Substitutions in a minibinder against a Micromonosporaceae endonuclease

The target was a DNA/RNA non-specific endonuclease from Micromonosporaceae.

Target sequence: MNRPLQPNMHYVERHTGYRYSTDGKGRVSSFGGKLQLAHGNRNSYQQGVSGGSDRLSTDQGGHLFAHIFRGPGERINLVPMDRTINLSDWKKMENTWANALKAGSDVQVSGRTFYPPGSSSLRPSHLLVTYQIDNQPPVVVPFRNK

Starting binder: MDKEQIKKILKEMSKILKEIDKMDLEQIVEKKRKLVKKFLDAGLYRLASKLMSAKSDTTSIAEIFVDVFVDLKELAQ

Predicted structure:
Amino acid sequence: MNRPLQPNMHYVERHTGYRYSTDGKGRVSSFGGKLQLAHGNRNSYQQGVSGGSDRLSTDQGGHLFAHIFRGPGERINLVPMDRTINLSDWKKMENTWANALKAGSDVQVSGRTFYPPGSSSLRPSHLLVTYQIDNQPPVVVPFRNK
Amino acid sequence: MDKEQIKKILKEMSKILKEIDKMDLEQIVEKKRKLVKKFLDAGLYRLASKLMSAKSDTTSIAEIFVDVFVDLKELAQ
């Protein structure tokens, strides 16, 4: 059962520093942070991968920050996301981030989630992600959540 | 339709979207007005119509900008 989060909340996840905000209807409206790779990703990757972000990805439970980036398993980090986005363009973006982090780069991410005007739906209509790798120009990535 | 013109508009929209969270209503409405003109000048009437349909608040206009940005990226490919 999906319920609204606490409305008008600003949450900073303690271990990662990832930030989230909710709107007046208790839905995630923004998120961001400096990305990190999961601690076990280097040494215990084989043992922990089966339970990672790929196994939690569904039309109803897309991760804003995937488990490979130490994304929390909390509802604030989960939004209903179309399977096509989740398996293609979003995944490609995450692969770009993972490769940059593995190469020793910094990756800064900020994003917004949008909802249909006048609706109380917990399913975003669109997402917008902006990221920057080191001092490269920021990249803006739009998503239509069909 | 001229793909170079579409790519120039995309570049402009990308700059707007990078700063969208810092814009007040007056600023975002002015950006919308200028984009509508550019789309009309380029013959992209459906996209101009989408922009004009936005409610007059910053979040609704930003959402339409994202939606139109997706459409425009598809046209540029």

Every structure and effect described here was predicted by computer, not measured.

The first mutant, K3R with K18Y, was built from the starting design and was predicted to be the stronger binder. In helix 1, K18 had lain against the target's P138 and V140 and hydrogen-bonded to the P138 backbone. Tyrosine gave up that bond but extended the packing to T130, while binder S14 came to touch V140. Position 3 made no steady contact either way, so the likelier source of the gain was the aromatic ring covering a largely nonpolar patch. Both substitutions were carried forward, making this the running best.

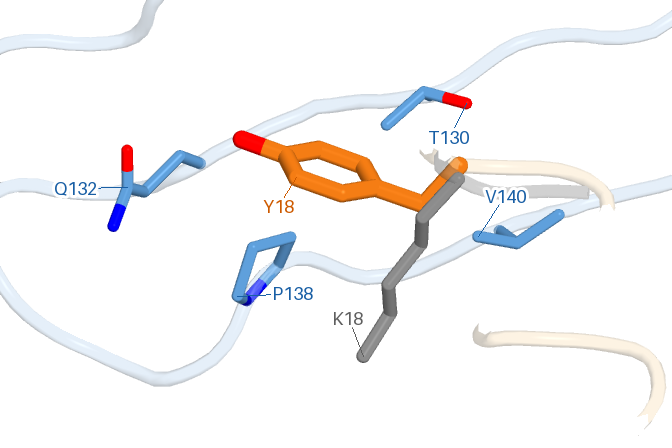
K18Y beside target T130, Q132, P138 and V140, with the old side chain gray, the new one orange and target residues blue. The close-ups each come from a single predicted structure, whose polar contacts are dashed; some don't hold up in repeat predictions, and the text doesn't count them.

K50F with T59R left the binder much weaker in the prediction. K50, in helix 3, had been near the target's like-charged R144, and phenylalanine made no steady contact. In helix 4, R59 rested on target F114 as threonine had, but binder K55 lost target P117 and binder V70 lost target F143. An arginine near the target's R112 may have been repelled, though either substitution could have been responsible.

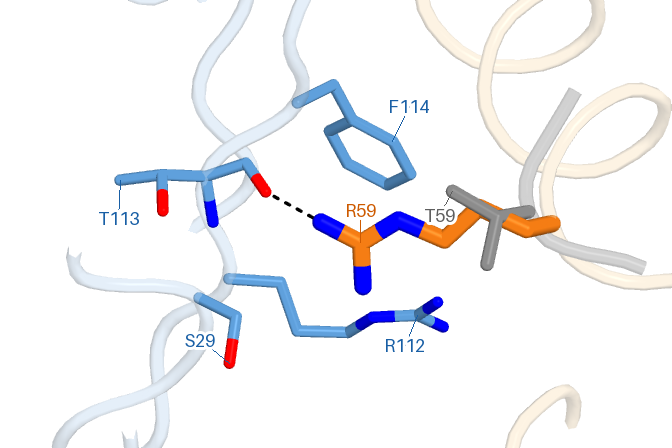
T59R with target S29, R112, T113 and F114.

Given S49D and E63A, the next mutant was expected to roughly equal the running best. Position 49, in helix 3, had no steady hold on the target before or after. E63, in helix 4, had packed against target F114 and H126 and hydrogen-bonded to S125 and H126, whereas alanine kept only F114. Those bonds apparently added little, perhaps because they barely repaid the cost of taking a carboxylate out of water. The running best stayed as it was.

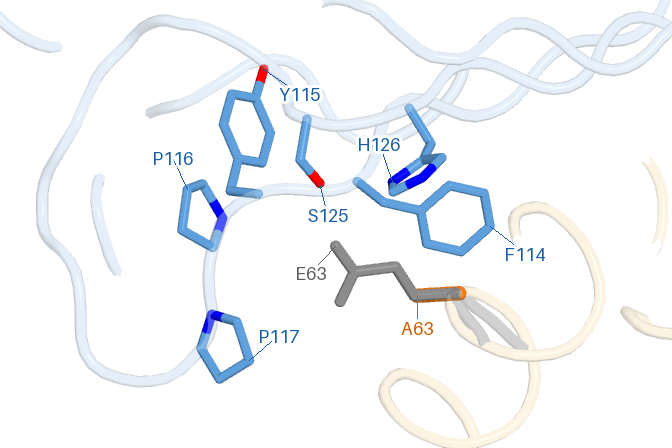
E63A with target F114, Y115, P116, P117, S125 and H126.

By the model's reckoning, the K50E, D71V and E74Q mutant was a far weaker binder than the running best. It could not be placed on the target with confidence, so its new contacts were unknown. Binder D71, in helix 4, had formed a salt bridge with target R144, which E74 only grazed. Valine cannot make that bridge and is a poor helix former, either of which may have outweighed any benefit of reversing the charge at position 50.

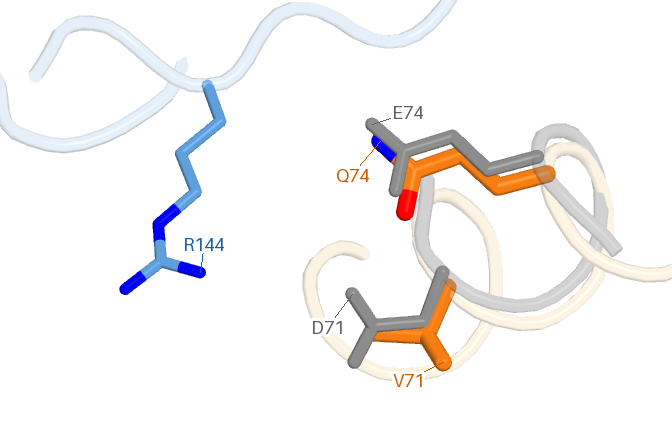
D71V and E74Q with target R144.

Modeling suggested that, with T59E, A62K and E63I, the binder gained affinity for the target. Position 59 traded its packing on target F114 for a salt bridge to R112. I63 lost the glutamate's hydrogen bonds but still lay against F114 and H126, rings that plausibly suit a nonpolar neighbor. K62 kept alanine's contact with F114, although it brought a positive charge close to R112. The gain belonged to the three helix 4 substitutions as a group, and all entered the running best.

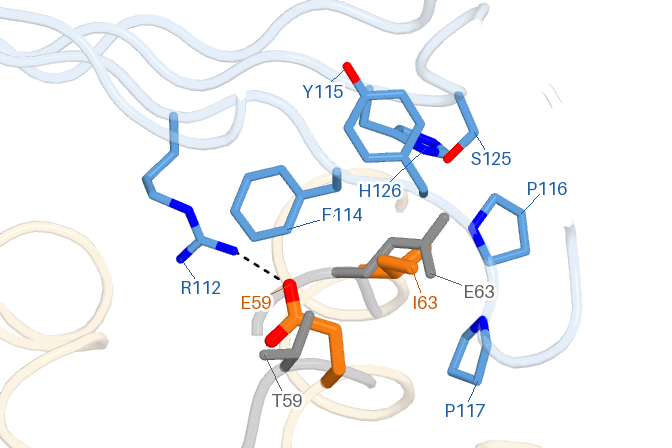
E63I and T59E with target R112, F114, Y115, P116, P117, S125 and H126.

A mutant carrying K62A and I63K was built from this running best and was computed to be the weaker binder. Alanine removed the like charge near target R112 and still touched F114. K63 reached F114 and H126 as isoleucine had, while binder D21 lost its packing against R112. A charged lysine at these rings may have been a poor replacement for a compact hydrophobic group, even with the same neighbors.

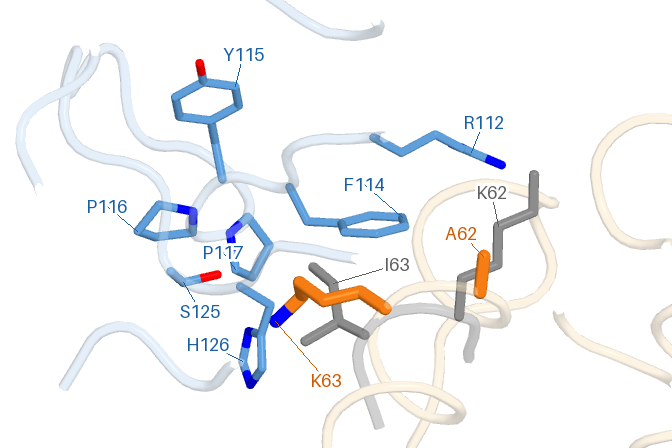
I63K and K62A with target R112, F114, Y115, P116, P117, S125 and H126.

I63Y with D67Y left the binder with lower predicted affinity. Y63 spread beyond target F114 and H126 onto the Y115, P116 and P117 loop. Further along helix 4, D67 had hydrogen-bonded to target H126 and held R144 through a salt bridge and a backbone hydrogen bond. Tyrosine there merely leaned on H126. Binder E74 picked up a bridge to R144, but neither that nor the wider packing seemed to make up for the aspartate's polar network.

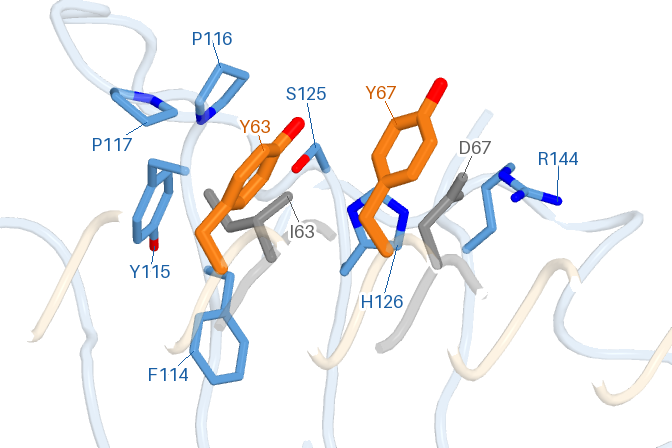
I63Y and D67Y with target F114, Y115, P116, P117, S125, H126 and R144.

With L17M and D71E, the mutant was expected to bind about as well as the running best. Methionine in helix 1 lay against target L128 just as leucine had, and glutamate preserved the salt bridge to R144. Each substitution kept the chemistry of its position, which probably explains the tolerance. Neither was carried forward.

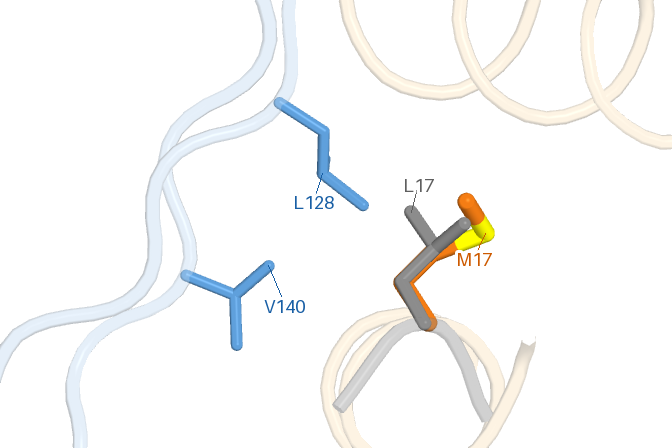
L17M with target L128 and V140.

The model rated the S14D, K50H and D71L mutant a weaker binder than the running best. D14 still touched target V140, now setting a charge against a hydrophobic side chain. H50 made no steady contact. L71 packed against target R144 but could not pair with its charge, and binder D67 and V70 each lost a contact with that arginine. A looser grip on R144 and the acid beside V140 were both plausible costs.

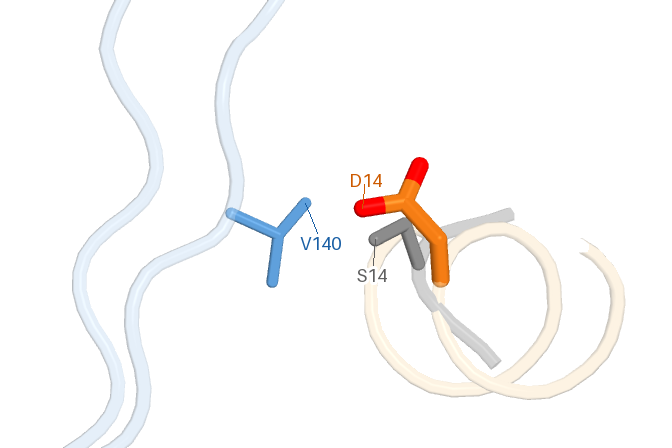
S14D with target V140.

Modeling suggested that, upon V66R, K73R and E74Q, the binder lost much of its affinity. No reliable binding arrangement emerged. V66 had sat in the middle of helix 4's binding face, among target F114, H126, L128 and P142, while K73 touched P142 and E74 only brushed R144. Forcing a long, charged arginine into the valine's largely nonpolar site was the most likely cause, though it was not tested alone.

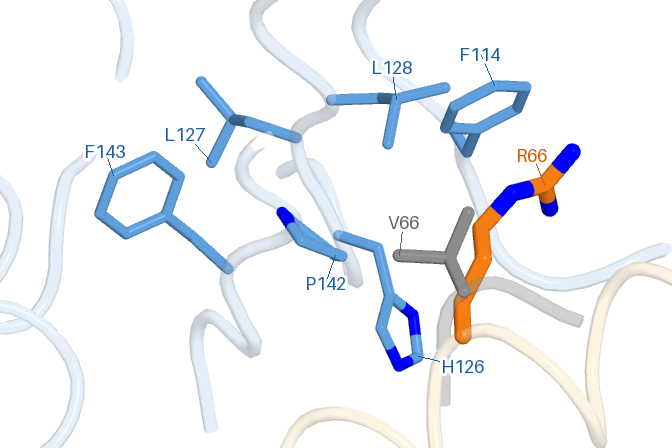
V66R with target F114, H126, L127, L128, P142 and F143.

The V66I and D71F mutant, also built from the running best, was predicted to bind more weakly. Isoleucine kept all of the valine's target neighbors. F71 rested against target R144 in place of the salt bridge, and binder E74 bridged to R144 instead. The result resembled that of the mutant containing D71L, pointing to the lost polar contact at position 71, although crowding by the larger isoleucine could not be excluded.

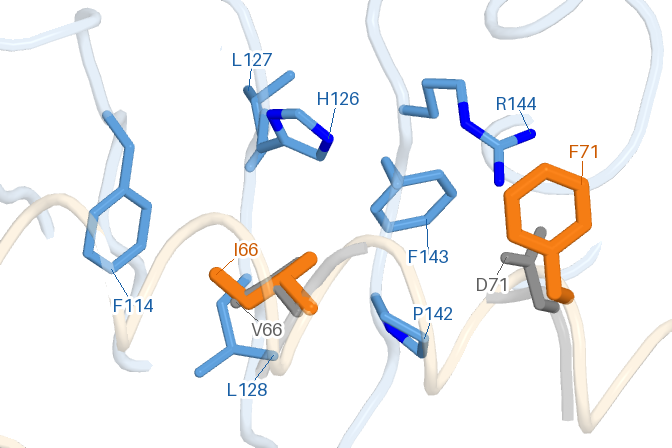
V66I and D71F with target F114, H126, L127, L128, P142, F143 and R144.

Together, Y18K, D21E and K62S lowered the binder's modeled affinity. K18 touched target P138 and V140 but no longer T130. In helix 1, E21 retained the aspartate's packing and salt bridge with target R112. S62 still met F114, yet the bridge from binder E59 to R112 disappeared. Losing that bridge, the tyrosine ring or both could account for the decline.

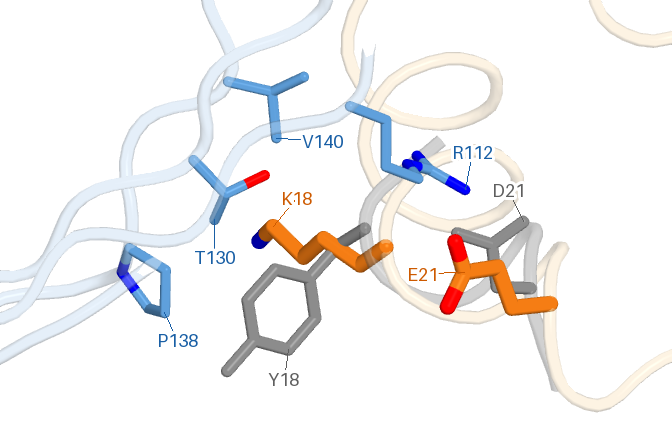
Y18K and D21E with target R112, T130, P138 and V140.

Given V66L, F69I and D71Y, the mutant was expected to fall far short of the running best. L66 kept target F114 and H126 but lost L128 and P142. Binder F69 had covered target V140 and P142, whereas isoleucine reached only P142, and Y71 had no steady partner. The binder shifted on the target, drawing its L17 toward R112 and F114 and pulling Y18 off its patch entirely. Shape apparently mattered here, since positions 66 and 69 both remained hydrophobic, though the lost bridge to R144 may also have contributed.

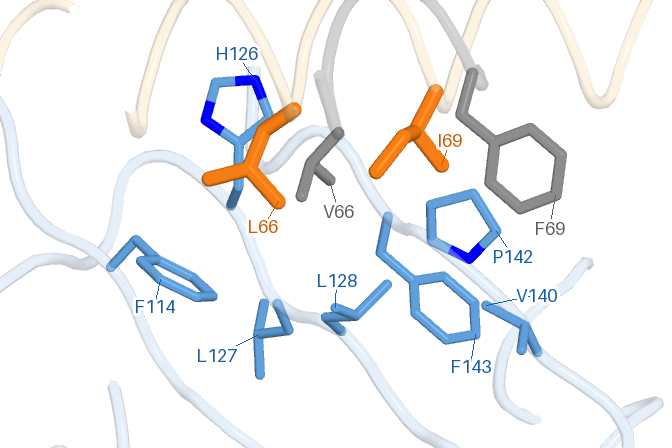
V66L and F69I with target F114, H126, L127, L128, V140, P142 and F143.

According to the model, the K50R, E59S and D67Q mutant was a much weaker binder than the running best. Neither R50 nor S59 held a steady contact, so the bridge from position 59 to target R112 was gone. Q67 touched target H126 without the aspartate's hydrogen bonds or its bridge to R144. Binder E74 again paired with R144, but removing acids from both ends of the binding face probably cost far more than this returned.

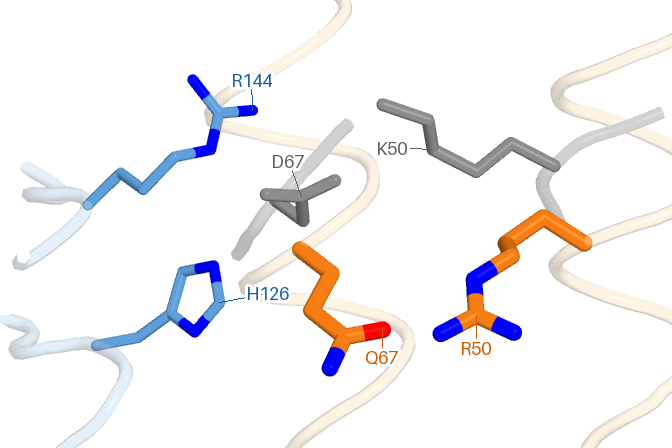
D67Q and K50R with target H126 and R144.

Modeling suggested that, with Y18H and D71S, the binder roughly retained its affinity. H18 touched only target P138, giving up T130 and V140, so the tyrosine's full reach did not appear essential. S71 replaced the salt bridge to target R144 with a hydrogen bond. Set beside the hydrophobic substitutions at position 71, this implied that a polar link to R144 could suffice without a charge. The running best was unchanged.

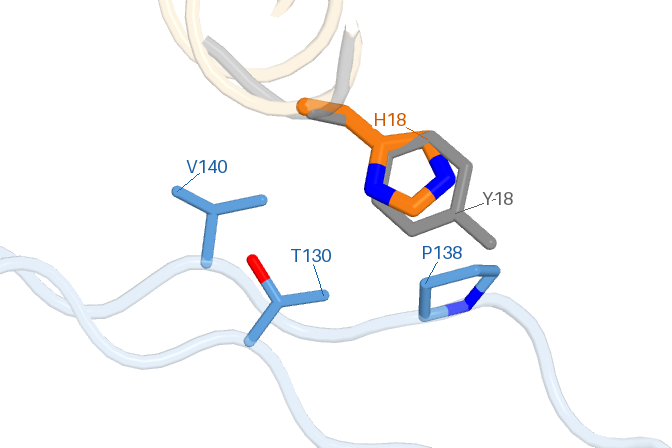
Y18H with target T130, P138 and V140.

The K8R, M23L and K62A mutant was built from the running best and was predicted to be neither stronger nor weaker. Position 8 in helix 1 and position 23 in a loop made no steady target contact before or after. A62 lost the like-charge approach to target R112 and only skimmed F114. Lysine thus seemed dispensable here, which made I63K the likelier cause of the earlier decline with K62A and I63K. These substitutions were not kept.

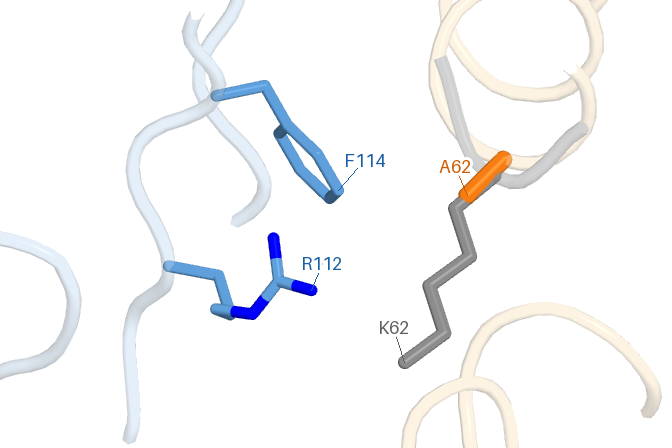
K62A with target R112 and F114.

D67P, D71P and K73Q left the binder far weaker by prediction, with no dependable placement on the target. The substitutions removed both aspartates that had held target R144, along with the lysine that had rested on P142. Proline also lacks the backbone amide hydrogen that a helix needs, so the prolines probably distorted helix 4, which carried most of the interface.

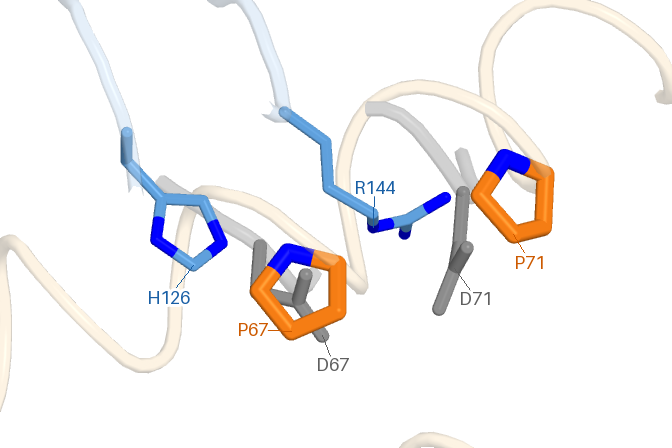
D67P and D71P with target H126 and R144, the mutant laid onto the earlier design's pose.

The best design overall carried K3R, K18Y, T59E, A62K and E63I. It was predicted to bind far better than the starting design, with a confidently modeled interface.

Final binder: MDREQIKKILKEMSKILYEIDKMDLEQIVEKKRKLVKKFLDAGLYRLASKLMSAKSDTESIKIIFVDVFVDLKELAQ

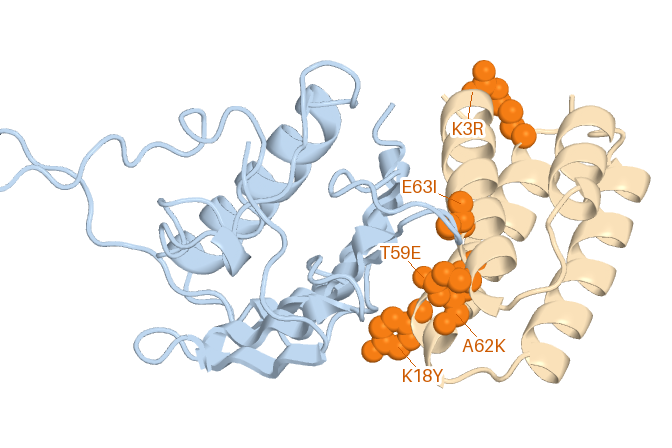
The whole final complex, with the target pale blue, the binder pale orange and side chains that differ from the start as orange spheres.

For this target, the predictions favored a hydrophobic binder face flanked by acids. Intact helix 4 supplied most of it, with I63 against target F114 and H126, a small V66 among F114, H126, L128 and P142, F69 over V140 and P142, and V70 against P142, F143 and R144. Helix 1 added leucine or methionine at position 17 against target L128, and a ring at position 18 near P138. At one flank, binder D21 and E59 paired with target R112. At the other, D67 engaged target H126 and R144, and position 71 did best with aspartate, glutamate or serine bonding to R144.

Because the substitutions came in groups, the individual preferences remained inferences. The predictions argued against lysine at binder position 63, arginine at 59, larger side chains at 66, replacing D67 or F69, hydrophobic residues at 71 and prolines within helix 4. Removing the like charge at position 50 or 62 never came with a predicted gain.